Antibody Fv mutations against a DUF4440 domain-containing protein

The target was a DUF4440 domain-containing protein from Actinomycetes: MPDANTDADADAAVTSAAGSAVTSAVTSTDVSAVTSTDVSADVSAGAAQADAEAISAGIDDMYDAFLRADRARFDGHLHAEVTTWESHLPGPLRTRAELDAYRDERDRSGARPALAGLSAWDKRIDVWGDTGVARYVLVAEPHDGPAEHSRVTDVLRRADGVWLIVHHHSELLGS

The starting Fv, with heavy (HC) and light (LC) chains each numbered sequentially: VH: QVQLVQSGAEVKKPGASVKVSCKASGYTSTADHIHWVRQAPGQGLEWMGYIDLLSENIKYNEKFKGKATMTSDTSASTAYMELSSLRSDDTAVYYCARSTNNRHILDYWGQGTTVTVSS VL: DIVMTQSPSTLSASVGDRVTITCKASQSIYSYLAWYQQKPGKAPKLLISDASTLQSGVPSRFSGSGSGTEFTLTISSLQPDDFATYFCQQRFDSPKTFGQGTKLEIK

A model of the two together, with the target as the first chain:
């Protein structure tokens, strides 16, 4: 807080006035604008920009690893205790052990999807210290049939200079 | 500057095949896709498919499965498209075009290769 | 397949005119729509990506708008270099279909 109660009141009043301006600029029809306003709070600092770029590159590397069936490289992007919530697998939150078991069975049974492409479109990434949130559209394009588009939110934590996904939530867009 | 250079015009008889090349220069070895688009005389544009130059993963328009075969030579930064069992209605200009980051926005186009199939 | 329908098929206009070309998708493609310009004997040239993002080097008289199923390309003050055929293309799903084109002719 900047100043004493007067500045706290001015800060609250200024924040409230800024909040009113932000509220007026924010409409129910533009969730991105709301998110942009709060989130572009402004990763204008150069270190936060570099962190956002690192997160973006890591997400791209992870999906490239999937296309190449490189599970070790893929898993290098996951926190040991990652949780997932998948649109195509309704049900409770999946723990890392449950994710591993699912993937082990998928791979053993030969059910790994054969994709022509897998990529993250329209990434929007915000960083607050050692915490990041990446939102994007994941597009899985099979060799045959239509692409699947999913809205994805990844929550990340930085540990020892590496950004790791701690929670992955995907929601299939309508076909 | 990115440039796509295609092989020269071809005249073929029905039943033959043709292989068109598309060499990328000025930018190489990232997650670029080469798309193939055809344009019959006096007609619009028709998307045929794409190939990822690095992984060689391919997506075909179902209409052209069996007609078109896409391949690449990653070390030469070159994509190829072979058309088989040519018919007169395969007469068209065939374009290659690049997209980056798997976003499928076609920002650079080759000059086109005219394939004429005469009966 | 997602069908992209452009209107009009042919548009006659004079230098200085404001022109609008429409593209309608048979289902929502959100904003995954591009506009291309093609002059006779030449490859298409990208003008606008993602419905409204103007490509570098494209004059600011070109603009795009729309989302969902209806999109427009607008040229605010037509120049002699703008007489060409214009195509929309959706990238939401494969096949990445084009509209049939709109030929913009000098009146």
């Amino acid at each position: 807080m900047p100043d004493a109660n007067t500045d706290a009141d001015a800060d609250a009043a200024v924040t409230s006035a800024a909040g009113s301006a932000v509220t007026s600029a924010v409409t129910s029809t533009d969730v991105s604008a709301v998110t942009s306003t709060d989130v572009s709070a402004d990763v204008s600092a150069g270190a936060a920009q570099a962190d956002a770029e690192a997160i973006s590159a890591g997400i791209d590397d992870m999906y490239d690893a999937f296309l190449r069936a490189d599970r070790a490289r893929f898993d290098g992007h996951l926190h040991a205790e990652v949780t997932t919530w998948e649109s195509h697998l309704p049900g409770p939150l999946r723990t890392r052990a449950e994710l591993d078991a699912y993937r082990d069975e998928r791979d053993r049974s030969g059910a790994r999807p054969a994709l022509a492409g897998l990529s993250a479109w329209d990434k929007r990434i915000d960083v607050w210290g050692d915490t990041g949130v990446a939102r994007y559209v994941l597009v899985a394009e099979p060799h045959d049939g239509p692409a699947e588009h999913s809205r994805v939110t990844d929550v990340l934590r930085r540990a020892d200079g590496v950004w790791l996904i701690v929670h992955h939530h995907s929601e299939l867009l309508g076909s | 500057q990115v440039q796509l250079v295609q092989s020269g015009a071809e005249v073929k008889k029905p039943g033959a095949s043709v292989k068109v090349s598309c060499k990328a220069s000025g930018y190489t070895s990232t997650a670029d896709h080469i798309h193939w688009v055809r344009q019959a005389p006096g007609q619009g544009l028709e998307w045929m498919g794409y190939i990822d130059l690095l992984s060689e993963n391919i997506k075909y328009n179902e209409k052209f499965k069996g007609k078109a075969t896409m391949t690449s030579d990653t070390s030469a930064s070159t994509a190829y498209m072979e058309l088989s069992s040519l018919r007169s209605d395969d007469t068209a200009v065939y374009y290659c075009a690049r997209s980056t980051n798997n976003r499928h926005i076609l920002d650079y186009w080759g000059q086109g290769t005219t394939v004429t199939v005469s009966s | 397949d997602i069908v992209m329908t452009q209107s009009p098929s042919t548009l006659s206009a004079s230098v200085g005119d404001r022109v609008t070309i429409t593209c309608k998708a048979s289902q929502s493609i959100y904003s995954y729509l591009a506009w291309y310009q093609q002059k006779p004997g030449k490859a298409p040239k990208l003008l606008i990506s993602d419905a409204s993002t103007l490509q570098s080097g494209v004059p600011s008289r070109f603009s795009g708008s729309g989302s969902g199923t209806e999109f427009t390309l607008t040229i605010s003050s037509l120049q002699p270099d703008d007489f060409a055929t214009y195509f929309c293309q959706q990238r939401f799903d494969s096949p990445k279909t084009f509209g049939q084109g709109t030929k913009l002719e000098i009146k």

All structures and binding effects here were computed, and experiments might show something different.

The first mutant changed HC tyrosine 50 to asparagine and LC arginine 91 to serine. The tyrosine had rested against target Glu141 and hydrogen-bonded to it, while the arginine lay against target Trp121. The modelled interaction got far weaker than with the starting Fv, which remained the reference. No reliable pose emerged. Both shorter side chains probably fell short of their partners, though either loss could have dominated.

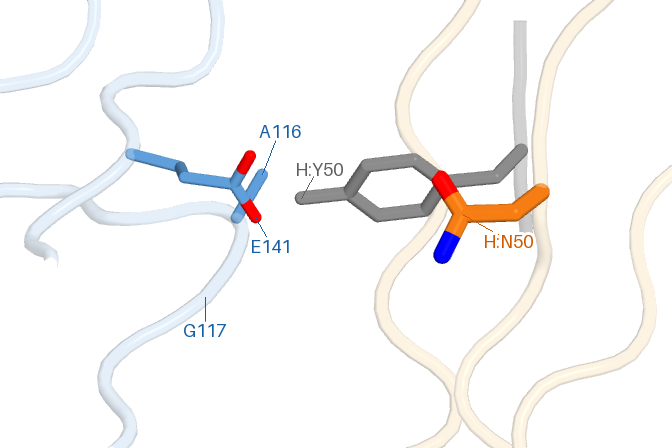
HC tyrosine 50 (gray) to asparagine (orange), with target Ala116, Gly117 and Glu141 in blue. These views use one predicted model apiece and draw its polar contacts as dashes; only those that persist from model to model count as bonds in the text.

Next came HC asparagine 57 to serine and HC histidine 104 to asparagine, at positions that had touched target Ala116 and Trp121, respectively. This pair was expected to hurt badly. The Fv could not be placed with confidence, so reduced contact from the smaller residues was only a plausible explanation.

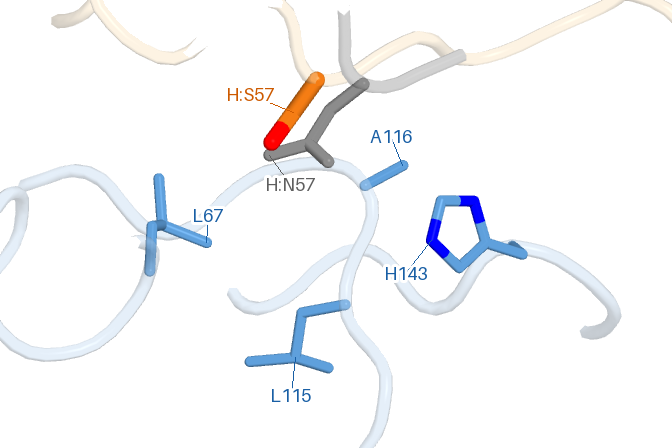
HC asparagine 57 to serine, near target Leu115, Ala116 and His143.

In CDR-H3, HC serine 99 to proline was paired with HC asparagine 102 to leucine. The serine had no lasting target contact, whereas the asparagine touched target Ser119 and made backbone hydrogen bonds to Ser119 and Trp121. The modelled interaction became much weaker, leaving no dependable pose. Proline restricts the backbone and leucine adds hydrophobic bulk, so either might have disturbed the loop's fit.

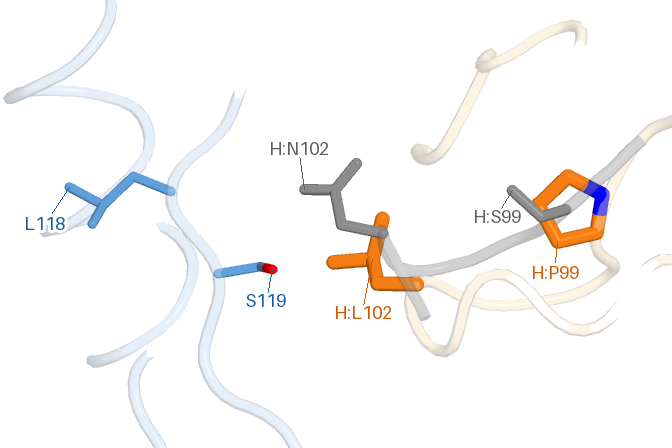
HC serine 99 to proline and asparagine 102 to leucine, with target Leu118 and Ser119.

LC serine 94 to lysine replaced a residue that hydrogen-bonded to target Glu141. On its own, it was expected to hurt severely, and the binding geometry became uncertain. Lysine beside glutamate looks attractive, but LC Lys96 already paired with that carboxylate, and a long side chain may not have fitted where serine did.

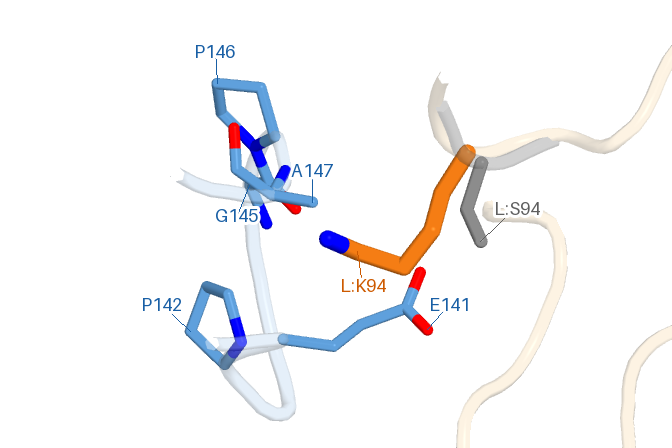
LC serine 94 to lysine, beside target Glu141, Pro146 and Ala147.

Another mutant combined HC tyrosine 50 to leucine with LC tyrosine 32 to histidine. The HC tyrosine had hydrogen-bonded to target Glu141; the LC one touched target Trp121 and hydrogen-bonded to Asp122. The result was a far weaker modelled interaction, without a trustworthy structure. Neither replacement offered a ring tipped with a hydroxyl, which probably mattered at one or both sites.

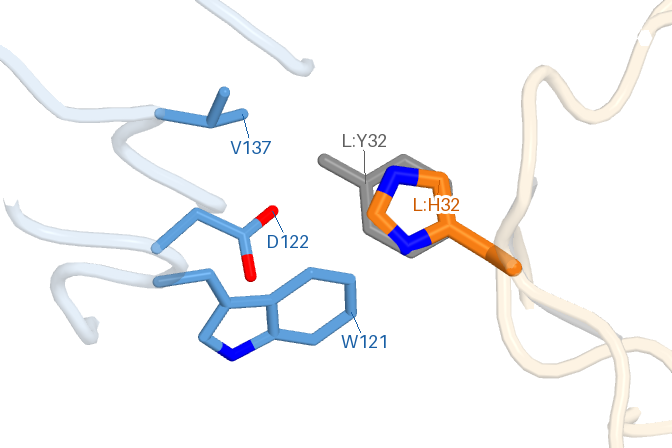
LC tyrosine 32 to histidine, with target Trp121, Asp122 and Val137.

HC asparagine 57 to methionine came with HC arginine 103 to histidine. The asparagine had contacted target Ala116, and the arginine formed a salt bridge with target Asp122. The modelled interaction stayed about the same, and the reference was kept. Methionine touched target Leu67 as well as Ala116, while histidine settled against target Trp121. The added packing may have offset the lost salt bridge, or neither may have mattered much.

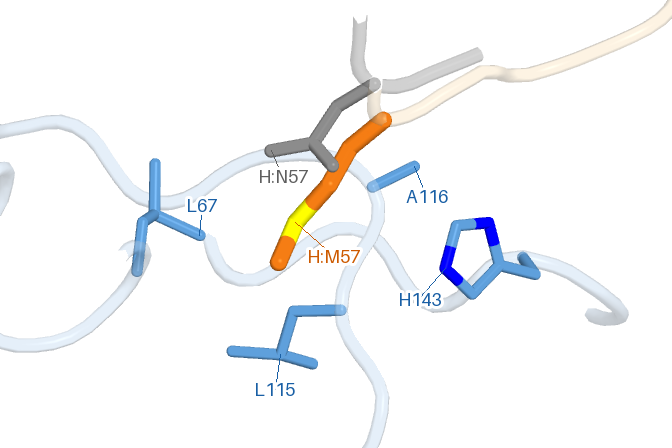
HC asparagine 57 to methionine, near target Leu67, Leu115 and Ala116.

HC serine 55 to asparagine and HC asparagine 101 to arginine altered residues that only grazed target Arg68 and Ser119, respectively. The modelled interaction got stronger, and this mutant became the reference. HC Arg101 formed a salt bridge with target Asp64 and took over the packing and backbone hydrogen bond to target Ser119 from HC Asn102. HC Asn55 merely brushed target Asp64, Leu67 and Arg68. A positive charge reaching the helix's acidic face was a likely contributor, although the mutations were not tested separately.

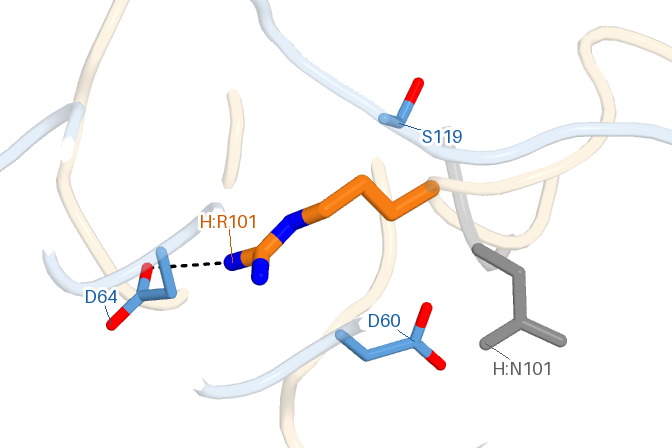
HC asparagine 101 to arginine, with target Asp60, Asp64 and Ser119.

On that background, HC asparagine 55 to leucine was combined with HC lysine 59 to glutamine. The asparagine had only glancing contacts, but the lysine lay against target Ala116 and hydrogen-bonded to the backbone of Pro142 and Gly145. Together the mutations were expected to hurt greatly, and no convincing pose was found. Neutral glutamine may have been a poor substitute for a charged amine among backbone carbonyls.

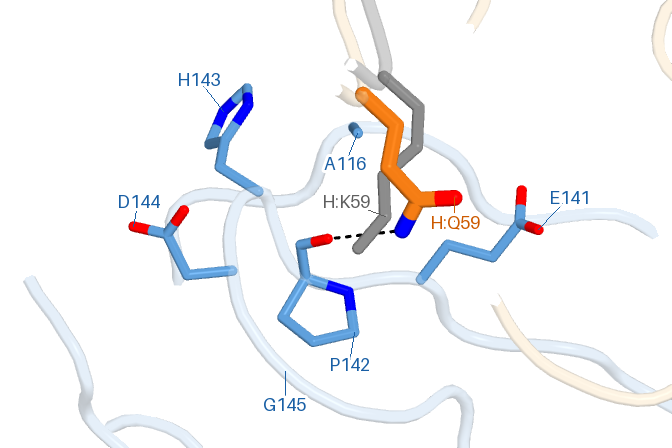
HC lysine 59 to glutamine, beside target Ala116, Pro142 and Gly145.

HC arginine 101 to glycine and HC asparagine 102 to isoleucine followed. The arginine had engaged target Asp64 and Ser119, while the asparagine hydrogen-bonded to target Asp60 and, through its backbone, Trp121. The modelled interaction weakened sharply. With the complex unresolved, the missing salt bridge and the bulky, branched isoleucine were both possible causes.

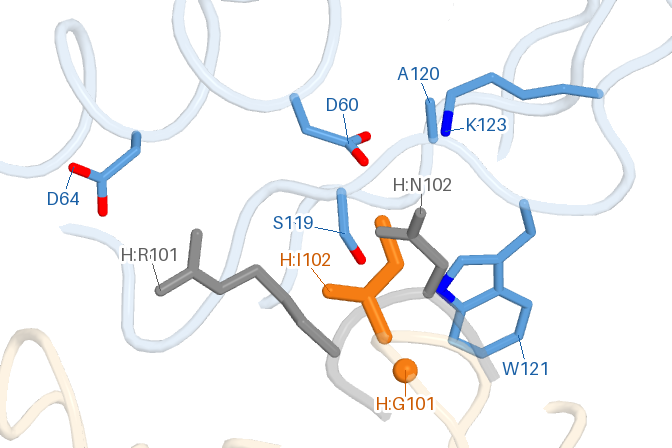
HC arginine 101 to glycine and asparagine 102 to isoleucine, with target Asp60, Asp64, Ser119 and Trp121.

The next mutant joined HC arginine 101 to serine with LC serine 94 to threonine, changing the partners of target Asp64 and Glu141, respectively. It was expected to hurt a great deal and gave no reliable geometry. Serine could not replace the salt bridge, and threonine's extra methyl may have crowded the glutamate site despite preserving a hydroxyl.

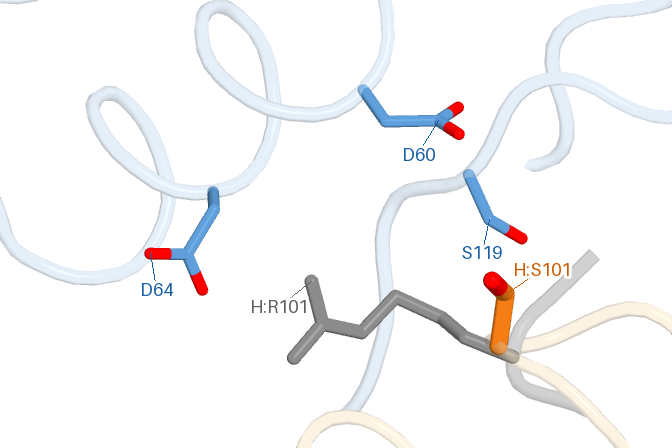
HC arginine 101 to serine, near target Asp60, Asp64 and Ser119.

In CDR-H2, HC leucine 54 to glycine accompanied HC isoleucine 58 to threonine. The old residues had used their backbones to hydrogen-bond to target Arg68 and His143, respectively. This combination was expected to help, and both mutations were carried into the reference. The same backbone bonds persisted, so the contacts did not explain the gain.

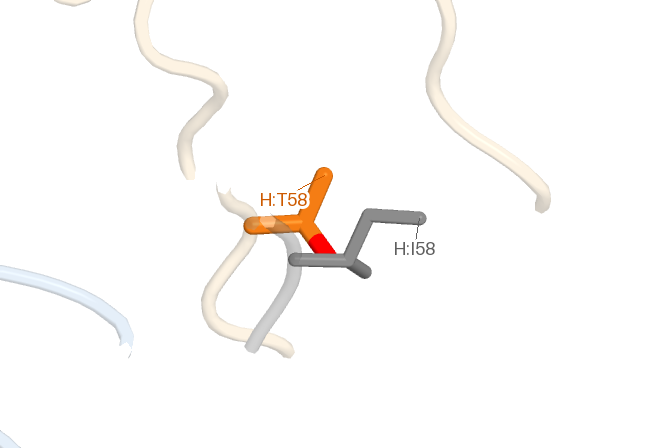
HC isoleucine 58 to threonine, with no target residue near enough to be drawn.

HC lysine 59 to glutamate was then tried with LC phenylalanine 92 to histidine. The lysine had touched target Ala116, Glu141 and His143 and bonded to the Pro142 and Gly145 backbone. The phenylalanine lay against target His149 and made a backbone hydrogen bond to it. A much weaker modelled interaction resulted, with no credible pose. Glutamate could not donate lysine's hydrogen bonds and was probably repelled by target Glu141 and Asp144, though the LC mutation may also have contributed.

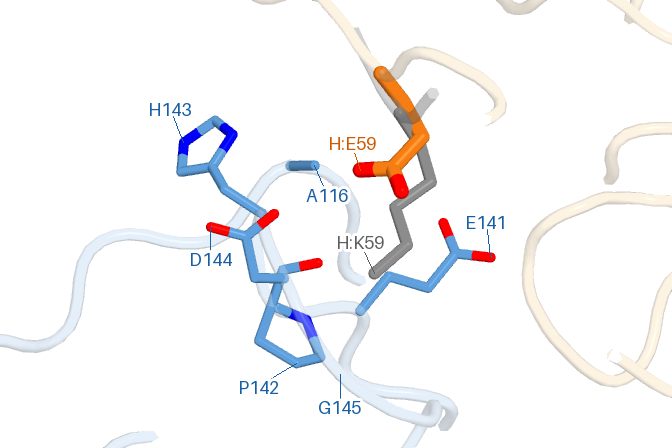
HC lysine 59 to glutamate, beside target Ala116 and Glu141 through Gly145.

HC asparagine 102 to glycine changed a residue whose contact in the reference was a backbone hydrogen bond to target Trp121. The modelled interaction grew stronger, making this the new reference. Glycine kept that bond and added one to target Ser119. HC Arg101 now leaned on target Asp60 and formed a salt bridge with it, and HC Asn57 reached target His143, while HC His104 lost its packing against Trp121. Removing the side chain probably let the loop settle better along the target strand.

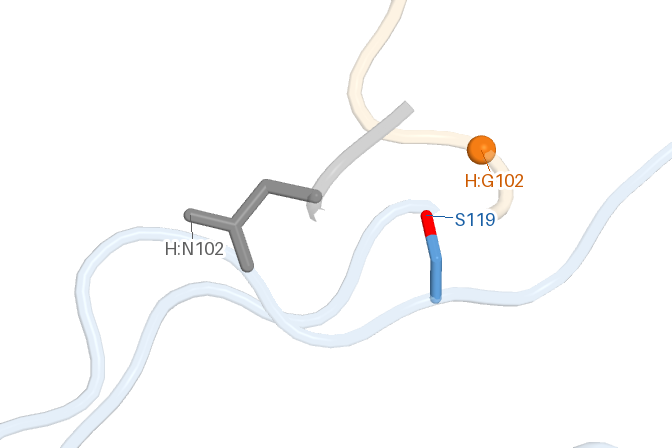
HC asparagine 102 to glycine, next to target Ser119.

LC tyrosine 32 to serine removed a ring that lay against target Trp121 and Asp122, with a hydrogen bond to the latter. The mutation was expected to hurt and was not kept. Serine scarcely reached Trp121, suggesting that a hydroxyl needed the ring's reach and surface. HC Asp52 gained a salt bridge with target Arg68 and HC Arg103 touched Trp121, but HC Gly54, Lys59 and Gly102 lost contacts with target Arg68, Ala116 and Ser119, respectively.

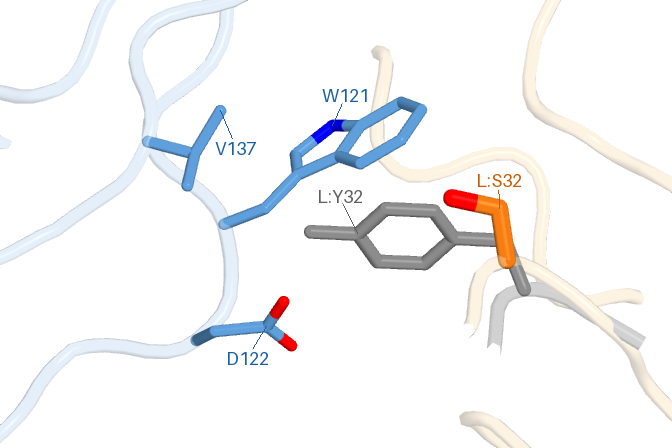
LC tyrosine 32 to serine, with target Trp121, Asp122 and Val137.

HC asparagine 57 to tryptophan was paired with HC lysine 59 to asparagine. Both old residues had touched target Ala116 and His143 and hydrogen-bonded to the target backbone, the asparagine at Leu115 and the lysine at Pro142 and Gly145. The modelled interaction got far weaker. Tryptophan rested on Leu115 and Ala116, while the new asparagine kept only the Pro142 bond. The Fv shifted, breaking the bonds from HC Gly54 to target Arg68 and LC Ser94 to target Glu141. Extra bulk, shorter reach or both may have displaced it.

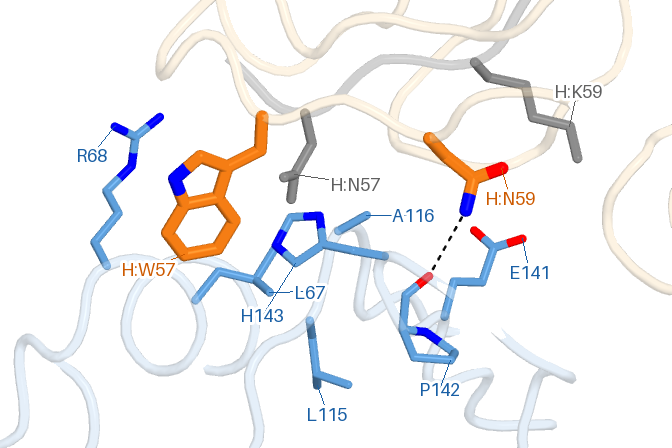
HC asparagine 57 to tryptophan and lysine 59 to asparagine, with target Leu115, Ala116, Pro142 and His143.

The best design carried HC Gly54, Asn55, Thr58, Arg101 and Gly102, with the LC unchanged. Its modelled interaction was far stronger than that of the starting Fv, with moderate confidence in the interface.

Its sequence was: VH: QVQLVQSGAEVKKPGASVKVSCKASGYTSTADHIHWVRQAPGQGLEWMGYIDLGNENTKYNEKFKGKATMTSDTSASTAYMELSSLRSDDTAVYYCARSTRGRHILDYWGQGTTVTVSS VL: DIVMTQSPSTLSASVGDRVTITCKASQSIYSYLAWYQQKPGKAPKLLISDASTLQSGVPSRFSGSGSGTEFTLTISSLQPDDFATYFCQQRFDSPKTFGQGTKLEIK

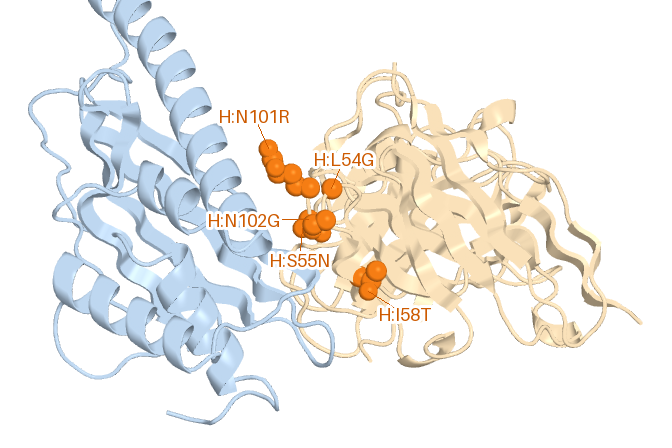
The final complex, with the target pale blue, the Fv pale orange and side chains that differ from the start as orange spheres.

Overall, the predictions favored a binder that met the target's acidic residues with positive charges and hydrogen-bond donors. That meant arginine at HC 101 facing the Asp60 and Asp64 helix, and HC Tyr50, HC His104, LC Ser94 and LC Lys96 around target Glu141. They also favored a long lysine at HC 59 for the target backbone at Pro142 and Gly145, and LC Tyr32 and Arg91 against target Trp121 and Asp122. Where the binder's backbone made the contact, small residues suited it: glycine at HC 102 and, as a pair, HC Gly54 and Thr58.

The clearest things to avoid were lysine at LC 94 and loss of the ring at LC 32. Replacing HC Tyr50, Lys59 or Arg101, or putting a bulky hydrophobic residue at HC 102, was also predicted to hurt, although that evidence came only from paired mutations.